# Fitting a nanobody to a Rieske domain

The nanobody studied here covers a mixed surface on a Rieske domain-containing protein from a Betaproteobacteria bacterium. The site takes in parts of several strands, a short helix and neighboring loops, with hydrophobic side chains lying among charged ones.

Target sequence: MARIDVTEAVQSLGAGESRALAAGGEEIALCRGDSGVFAVADLCTHAHARLTDGFVLGDLIECPLHQAQYRLDTGELVEGPECPALRTFPLIEQGGRWFVET

Starting nanobody sequence: QVQLVESGGGLVQAGGSLRLSCAASESTFRINAMGWFRQAPGPEREFVATIRVDDGSTYYRNSVKGRFTISRDNAKNTVYLQMNNMKPEDTAVYYCAARVLLSDETRTYKNYWGQGTQVTVSS

Modelled complex:
Amino acid sequence: MARIDVTEAVQSLGAGESRALAAGGEEIALCRGDSGVFAVADLCTHAHARLTDGFVLGDLIECPLHQAQYRLDTGELVEGPECPALRTFPLIEQGGRWFVET
Amino acid sequence: QVQLVESGGGLVQAGGSLRLSCAASESTFRINAMGWFRQAPGPEREFVATIRVDDGSTYYRNSVKGRFTISRDNAKNTVYLQMNNMKPEDTAVYYCAARVLLSDETRTYKNYWGQGTQVTVSS
Repeated sequence: MARIDVTEAVQSLGAGESRALAAGGEEIALCRGDSGVFAVADLCTHAHARLTDGFVLGDLIECPLHQAQYRLDTGELVEGPECPALRTFPLIEQGGRWFVET
Repeated sequence: QVQLVESGGGLVQAGGSLRLSCAASESTFRINAMGWFRQAPGPEREFVATIRVDDGSTYYRNSVKGRFTISRDNAKNTVYLQMNNMKPEDTAVYYCAARVLLSDETRTYKNYWGQGTQVTVSS
């Protein structure tokens, strides 16, 4: 399990912003929602769409291709076709720095 | 900075039509997509339709497919939502949104929102 410093990326995100990053062999969408910053898989489970291309809606992220809406904190599908939850990655603040665990 | 100005909302009878417009201000930032979302009384704003700027691809909420059409004016940063065969459940505040590429290098995006326009469908 890798712990990767993503402080600069987290600090660069304002409300409703998202950013793609590669960490620990994973493609990650880093998103600032209403409740905080979250890390989720960037690839949508339905298609080759990227979640960083979709809209951040409060604490949800929407796939731009199939309108699947996922909770940023849990990856749970809220609306859209039945499918597995979106993978999430722990995002941890420690000592004024931020780490994603892959 | 991108500013979005909606117009075209109002009152319509069930079965009727409305056309919404949204003009985006000129900006040095690249708009990647534009779209429409709506909020009825309740906790969540819901997706209605989006259009990608680069290839014109369109996406619709299932409940509006066949009734609503999103389009973009190629000569302007303006998108439209043609709403036909409207139903009382379409009643909501409709928000224009733009997804803006802030940094191509880091693939950093931001949502910009209009102030909303009320659409009311009477039975």

All structures and all judgments about binding here are computed, not measured. Residues are numbered sequentially along each chain, without an antibody numbering scheme.

At the outset, the binder's framework and CDR2 cover target F55, L57 and the stretch from E62 to Q67, while CDR3 runs along target A15 to A20 and reaches D53. Each variant is built on the current lead and compared with it, beginning with the starting nanobody.

## 1. R107N

The predicted effect of R107N on binding is detrimental. In CDR3, R107 forms salt bridges with target D42 and D53, hydrogen bonds to T52 and pairs backbones with A20, although it lies near the like-charged R50. The variant cannot be placed confidently on the target. Short, neutral asparagine probably lacks the reach and charge to engage the two aspartates.

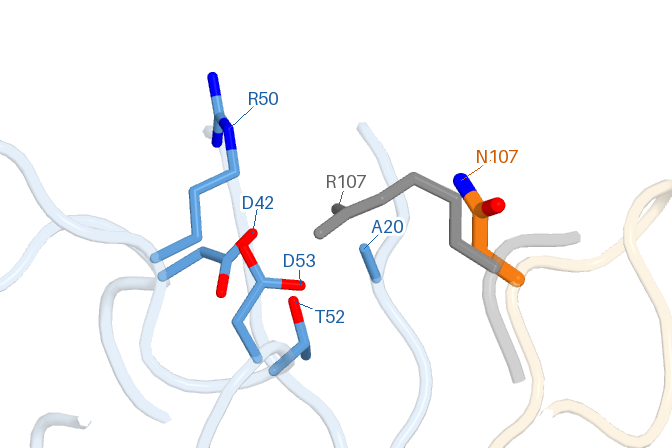
R107N near target A20, D42, R50, T52 and D53, with the old side chain gray, the new one orange and target residues blue. Dashes in these pictures mark polar contacts in a single prediction; the text goes by what most predictions agree on, which may be fewer bonds.

## 2. L102M

Against the current lead, L102M likely ties on binding. This CDR3 leucine only grazes target E17, and methionine makes no consistent contact. Exchanging similar hydrophobic side chains at the rim seems to matter little, and leucine stays.

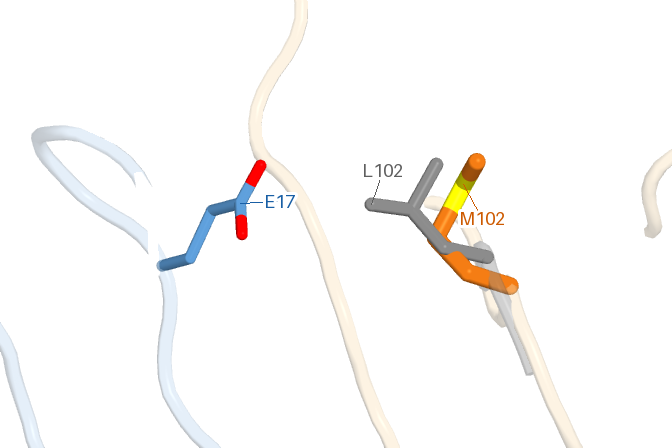
L102M beside target E17.

## 3. R99F

R99F is expected to diminish affinity. From CDR3, R99 hydrogen bonds to target S18 and the backbones of T52 and G54, and rests against D53, G54 and F55. No reliable binding pose emerges with phenylalanine. Its rigid ring cannot donate hydrogen bonds, which probably makes it a poor partner for these backbone oxygens.

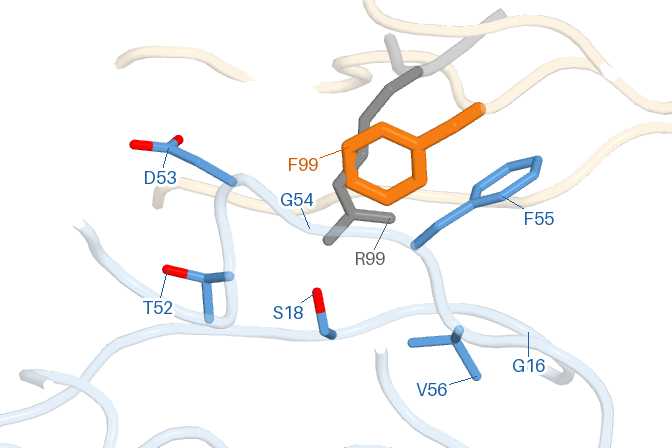
R99F among target G16, S18 and T52 to V56.

## 4. N111Y

The N111Y variant is modelled to bind more weakly. N111, late in CDR3, lies against target F55 and hydrogen bonds to the backbone of V56. The variant's position on the target is uncertain, but tyrosine may be too large for a spot where a short side chain meets the target's main chain.

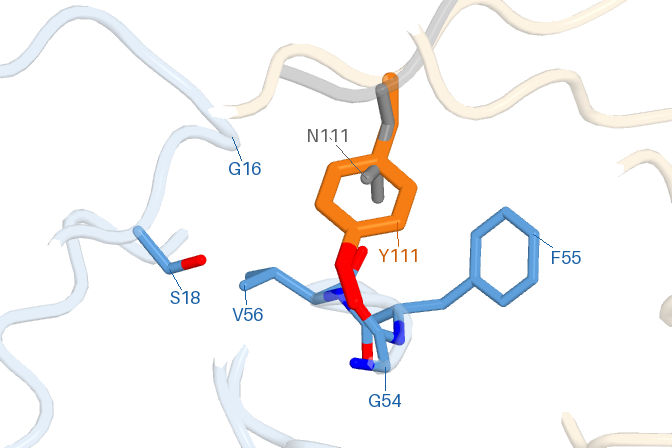
N111Y near target G16, S18, G54, F55 and V56.

## 5. R52F/Y109K

In a word, the prediction for R52F/Y109K is better. In CDR2, R52 hardly reaches target D53, whereas F52 packs against P64, a natural partner for an aromatic ring. In CDR3, Y109 lies on target T52 and hydrogen bonds to D53. K109 instead forms a salt bridge with D53, keeping the backbone pairing with S18.

Elsewhere, binder F37 gains contact with target E62, and binder L102 and T108 with E17, while binder T50 leaves F55. Either substitution could be responsible for the improvement, and both pass into the current lead.

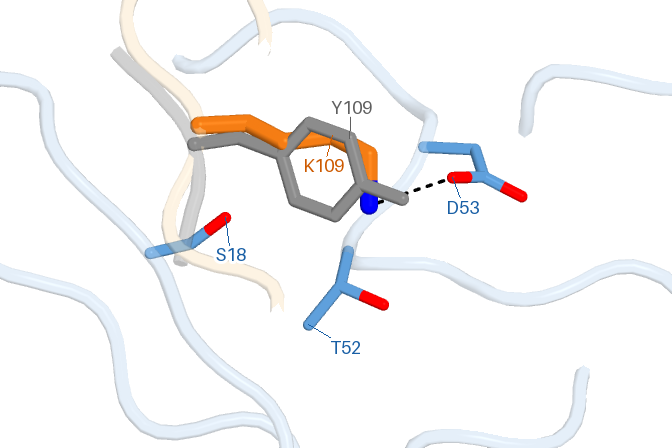
Y109K with target S18, T52 and D53.

## 6. A97K/A98H

In the computational screen, A97K/A98H is predicted to weaken binding greatly. At the base of CDR3, A97 sits against target F55 and A98 just brushes it. The variant has no dependable pose. Two larger, polar side chains may crowd the target's ring, though their effects cannot be separated.

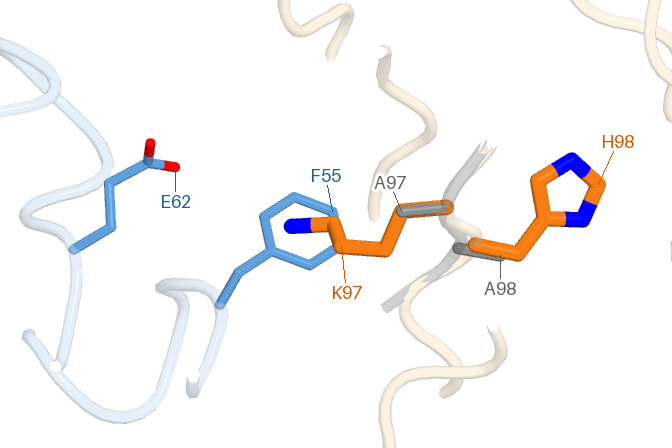
A97K/A98H near target F55 and E62, with the variant laid onto the earlier design's pose.

## 7. A97L

The computed effect of A97L is strongly detrimental. Leucine suits target F55 chemically, yet replacing the alanine that touches that ring leaves no trustworthy model of the complex. Since the variant with lysine here also suffers, limited room is a likelier explanation than polarity.

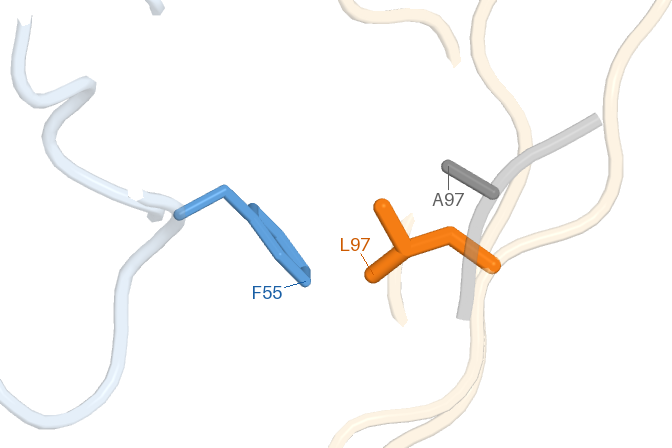
A97L beside target F55.

## 8. Y59L/R107I

Against the current lead, Y59L/R107I likely loses on binding by a wide margin. Y59 in CDR2 covers target L65 and Q67. In this lead, the only steady feature of R107 is its closeness to target R50, so removing its charge might seem helpful. However, the variant finds no convincing pose. The loss could reflect the missing aromatic surface, the missing charge near the target's aspartates, or both.

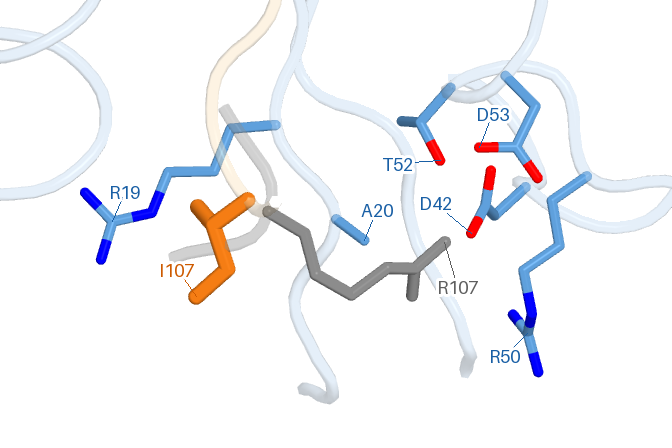
R107I near target R19, A20, D42, R50, T52 and D53.

## 9. R107D/K109F

With R107D/K109F, predicted affinity falls far below that of the current lead. Aspartate could in principle complement target R50, but it also brings negative charge toward D42 and D53, while phenylalanine cannot keep the salt bridge from K109 to D53. The pose is unresolved. Stripping two positive charges from a loop facing acidic residues is a plausible cause.

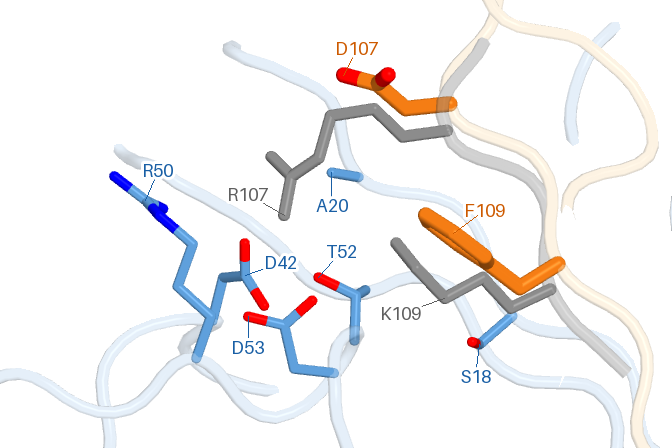
R107D/K109F near target S18, A20, D42, R50, T52 and D53.

## 10. K109Y

The K109Y variant is expected to bind much more weakly. It restores the original tyrosine while keeping F52, and cannot be positioned with confidence. This isolates the lysine as important in the current lead, probably through its salt bridge to target D53. What F52 contributes remains open.

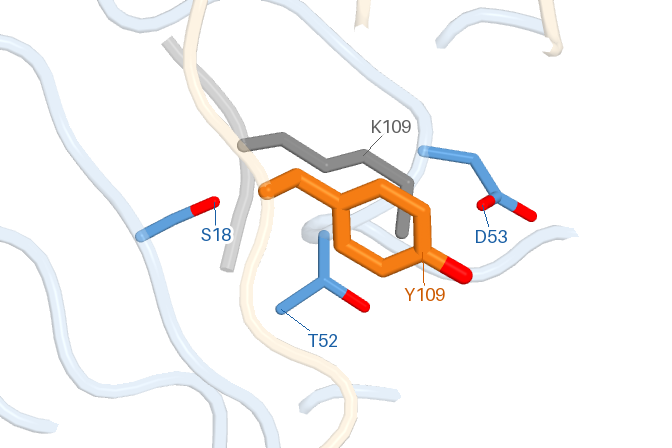
K109Y with target S18, T52 and D53.

## 11. T108Q/N111M

The forecast for T108Q/N111M is, in short, worse. In CDR3, T108 rests on target E17, whereas Q108 hydrogen bonds to E17 and the S12 backbone and touches L13 and R19. M111 stays on target F55 and pairs backbones with G16, but lacks asparagine's hydrogen bond to V56.

Binder R99 also trades its hydrogen bonds to target S18 and T52 for one to the D53 backbone, among other shifts. The new contacts may not repay the lost ones, and neither substitution can be blamed alone.

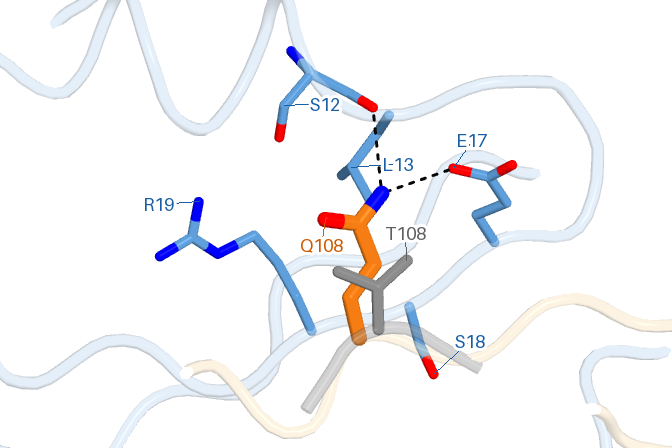
T108Q among target S12, L13, E17, S18 and R19.

## 12. G35V

G35V is predicted to weaken binding sharply. This glycine at the end of CDR1 has no steady target contact, and the valine variant yields no credible pose, so contacts do not explain the result. A branched side chain might intrude on the space near target F55 or disturb the nanobody's own packing.

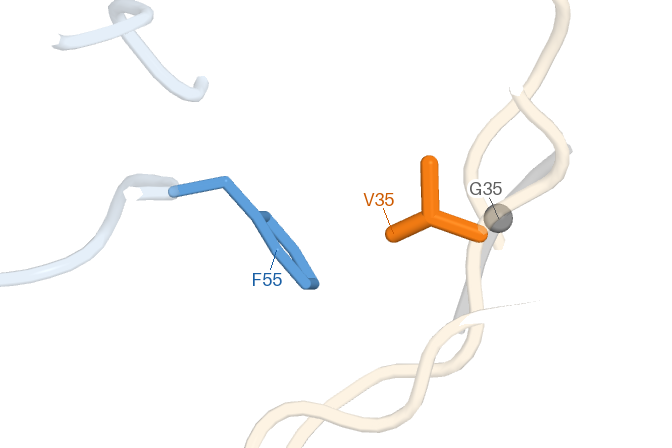
G35V near target F55.

## 13. N111D

The modelled effect of N111D is favorable. Aspartate keeps asparagine's contact with target F55 and its hydrogen bond to the V56 backbone, loses some packing on V56, and adds a backbone pairing with G16. Binder T106 now pairs with the backbone of target A20, and binder T108 touches R19.

Unlike tyrosine or methionine, aspartate preserves the compact polar shape, and its carboxylate is a good acceptor for a backbone NH. That may help seat CDR3 along the target. N111D joins the current lead.

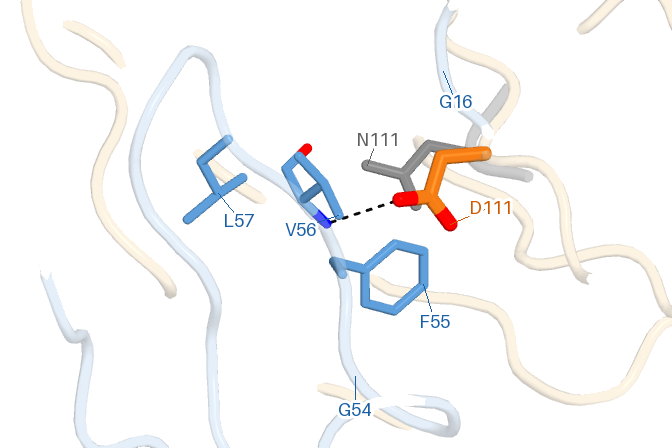
N111D with target G16 and G54 to L57.

## 14. K109F

Against the current lead, K109F likely loses heavily on binding. Phenylalanine keeps the backbone pairing with target S18 and lies on T52, but gives up lysine's salt bridge to D53 and hydrogen bond to the T52 backbone. Binder T106 and D111 lose their backbone pairings too. Binder R107 picks up a salt bridge to D53, apparently without compensating. As with tyrosine, a ring seems unable to replace the positive charge.

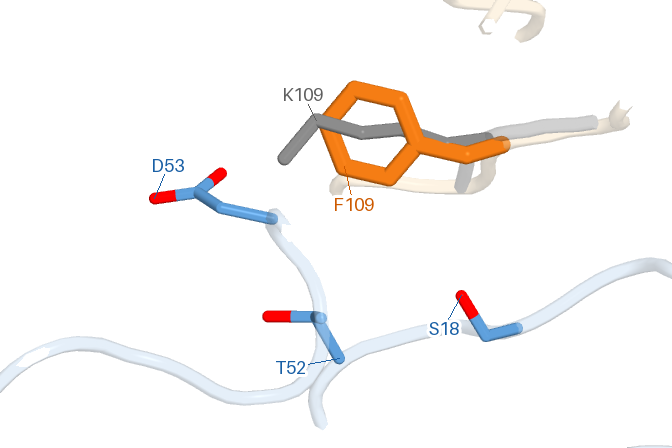
K109F with target S18, T52 and D53.

## 15. N32Y

N32Y leaves computed affinity greatly diminished. N32 in CDR1 makes only glancing contact with target D53, and the variant's pose is unreliable. So faint a contact explains little, although a bulky ring could interfere with the CDR3 side chains gathered around D53.

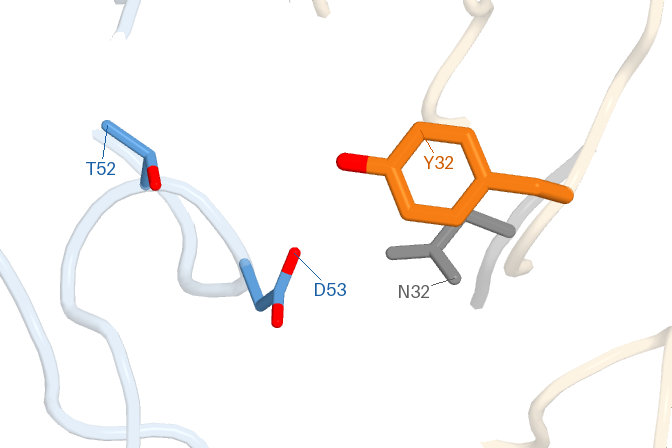
N32Y near target T52 and D53.

## 16. Y59K/A98N

All told, the Y59K/A98N variant is predicted to bind more weakly. K59 still touches target Q67 but loses tyrosine's contact with L65, while N98 skims F55 much as alanine does. The lost hydrophobic packing is the visible difference, though an effect of N98 on the base of CDR3 cannot be excluded.

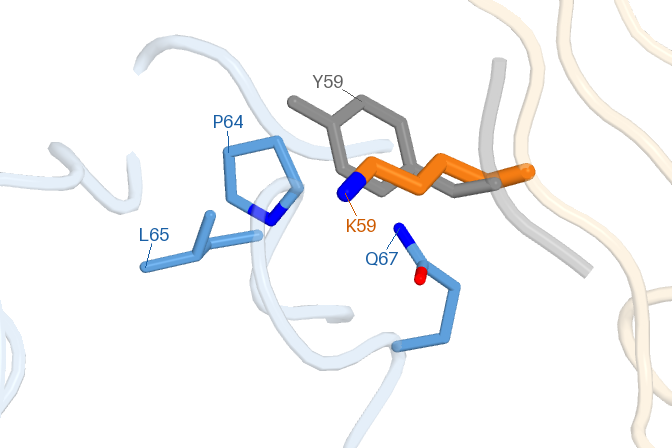
Y59K near target P64, L65 and Q67.

## 17. T106P

For T106P, the one-word prediction is worse. Both residues at this CDR3 position touch target R19, but proline has no backbone NH, and threonine's pairing with A20 disappears. Binder R107 takes over that pairing, and binder T108 switches from packing on R19 to hydrogen bonding with it. The rearranged loop presumably fits less well.

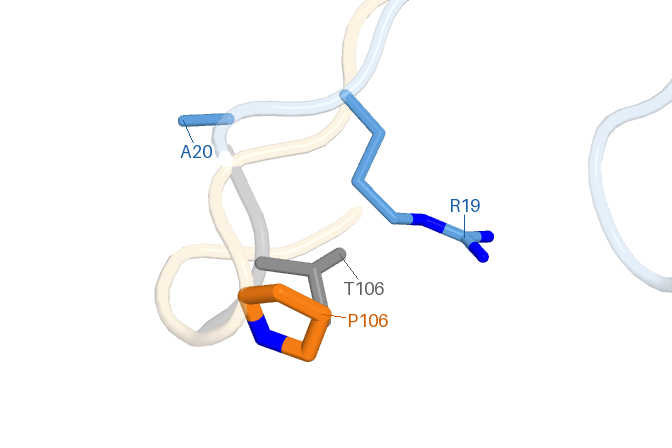
T106P beside target R19 and A20.

## 18. R99W

The screen predicts that R99W weakens binding severely. Tryptophan replaces the arginine that hydrogen bonds to target S18, T52 and G54, and no well-defined pose results. As with phenylalanine, a broad, uncharged ring appears unsuited to this polar niche, despite the nearby target F55.

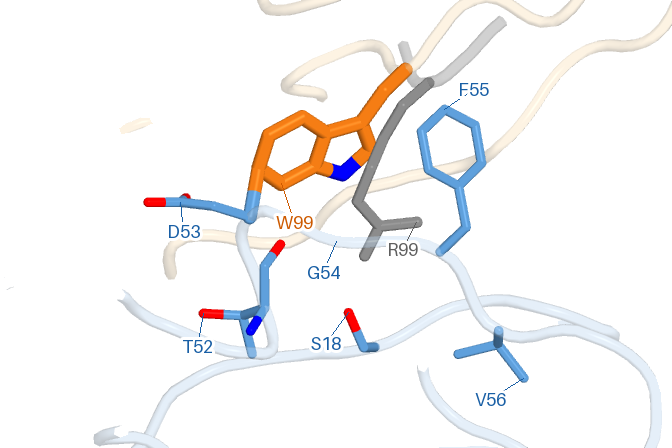
R99W among target S18 and T52 to V56.

## 19. R99K

The predicted effect of R99K is favorable. Lysine retains the packing on target D53 and F55 and the hydrogen bond to the G54 backbone, while giving up arginine's bonds to S18 and T52. The contacts alone do not explain the gain. Unlike the aromatic residues, lysine preserves a flexible, positively charged chain, and its smaller tip may fit more easily. R99K is carried forward.

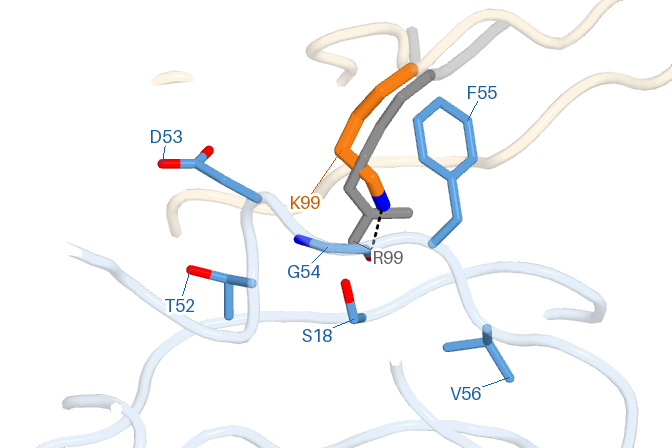
R99K among target S18 and T52 to V56.

## The resulting design

The best design overall carries R52F/R99K/Y109K/N111D. It is predicted to bind far better than the starting nanobody, and its modelled interface is moderately confident.

Final nanobody sequence: QVQLVESGGGLVQAGGSLRLSCAASESTFRINAMGWFRQAPGPEREFVATIFVDDGSTYYRNSVKGRFTISRDNAKNTVYLQMNNMKPEDTAVYYCAAKVLLSDETRTKKDYWGQGTQVTVSS

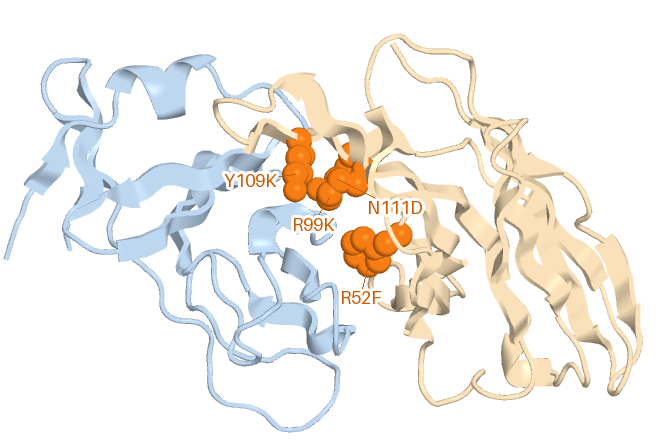
The final complex, with the target pale blue, the binder pale orange and side chains that differ from the start shown as orange spheres.

## What the predictions favor at this site

Around target D53 and G54, the predictions favor flexible, positively charged side chains: binder K109 for the salt bridge to D53, and K99 for the hydrogen bond to the G54 backbone. Aromatic rings fare poorly at both positions. Binder R107, which bridges to target D42 in the final model, is worth keeping despite the neighboring R50.

Along target G16 to A20, the models favor a CDR3 that can pair backbone to backbone. That argues against proline at binder position 106, and for a short hydrogen bond acceptor at 111, preferably aspartate, which also reaches the target V56 backbone.

Target F55 and L57 lie against binder F37 and W113, with A97 also touching F55. The predictions favor keeping A97 and G35 small and avoiding a bulky ring at binder position 32, while position 102 tolerates methionine.

On the other flank, binder F52 covers target P64 and binder Y59 covers L65, though neither ring's contribution is isolated. Binder F47 on target E62 and Q67, and the salt bridge from binder R61 to target E79, persist from the start without being tested. Overall, the predictions favor preserving this aromatic cover and refining the polar CDR3 contacts without adding bulk.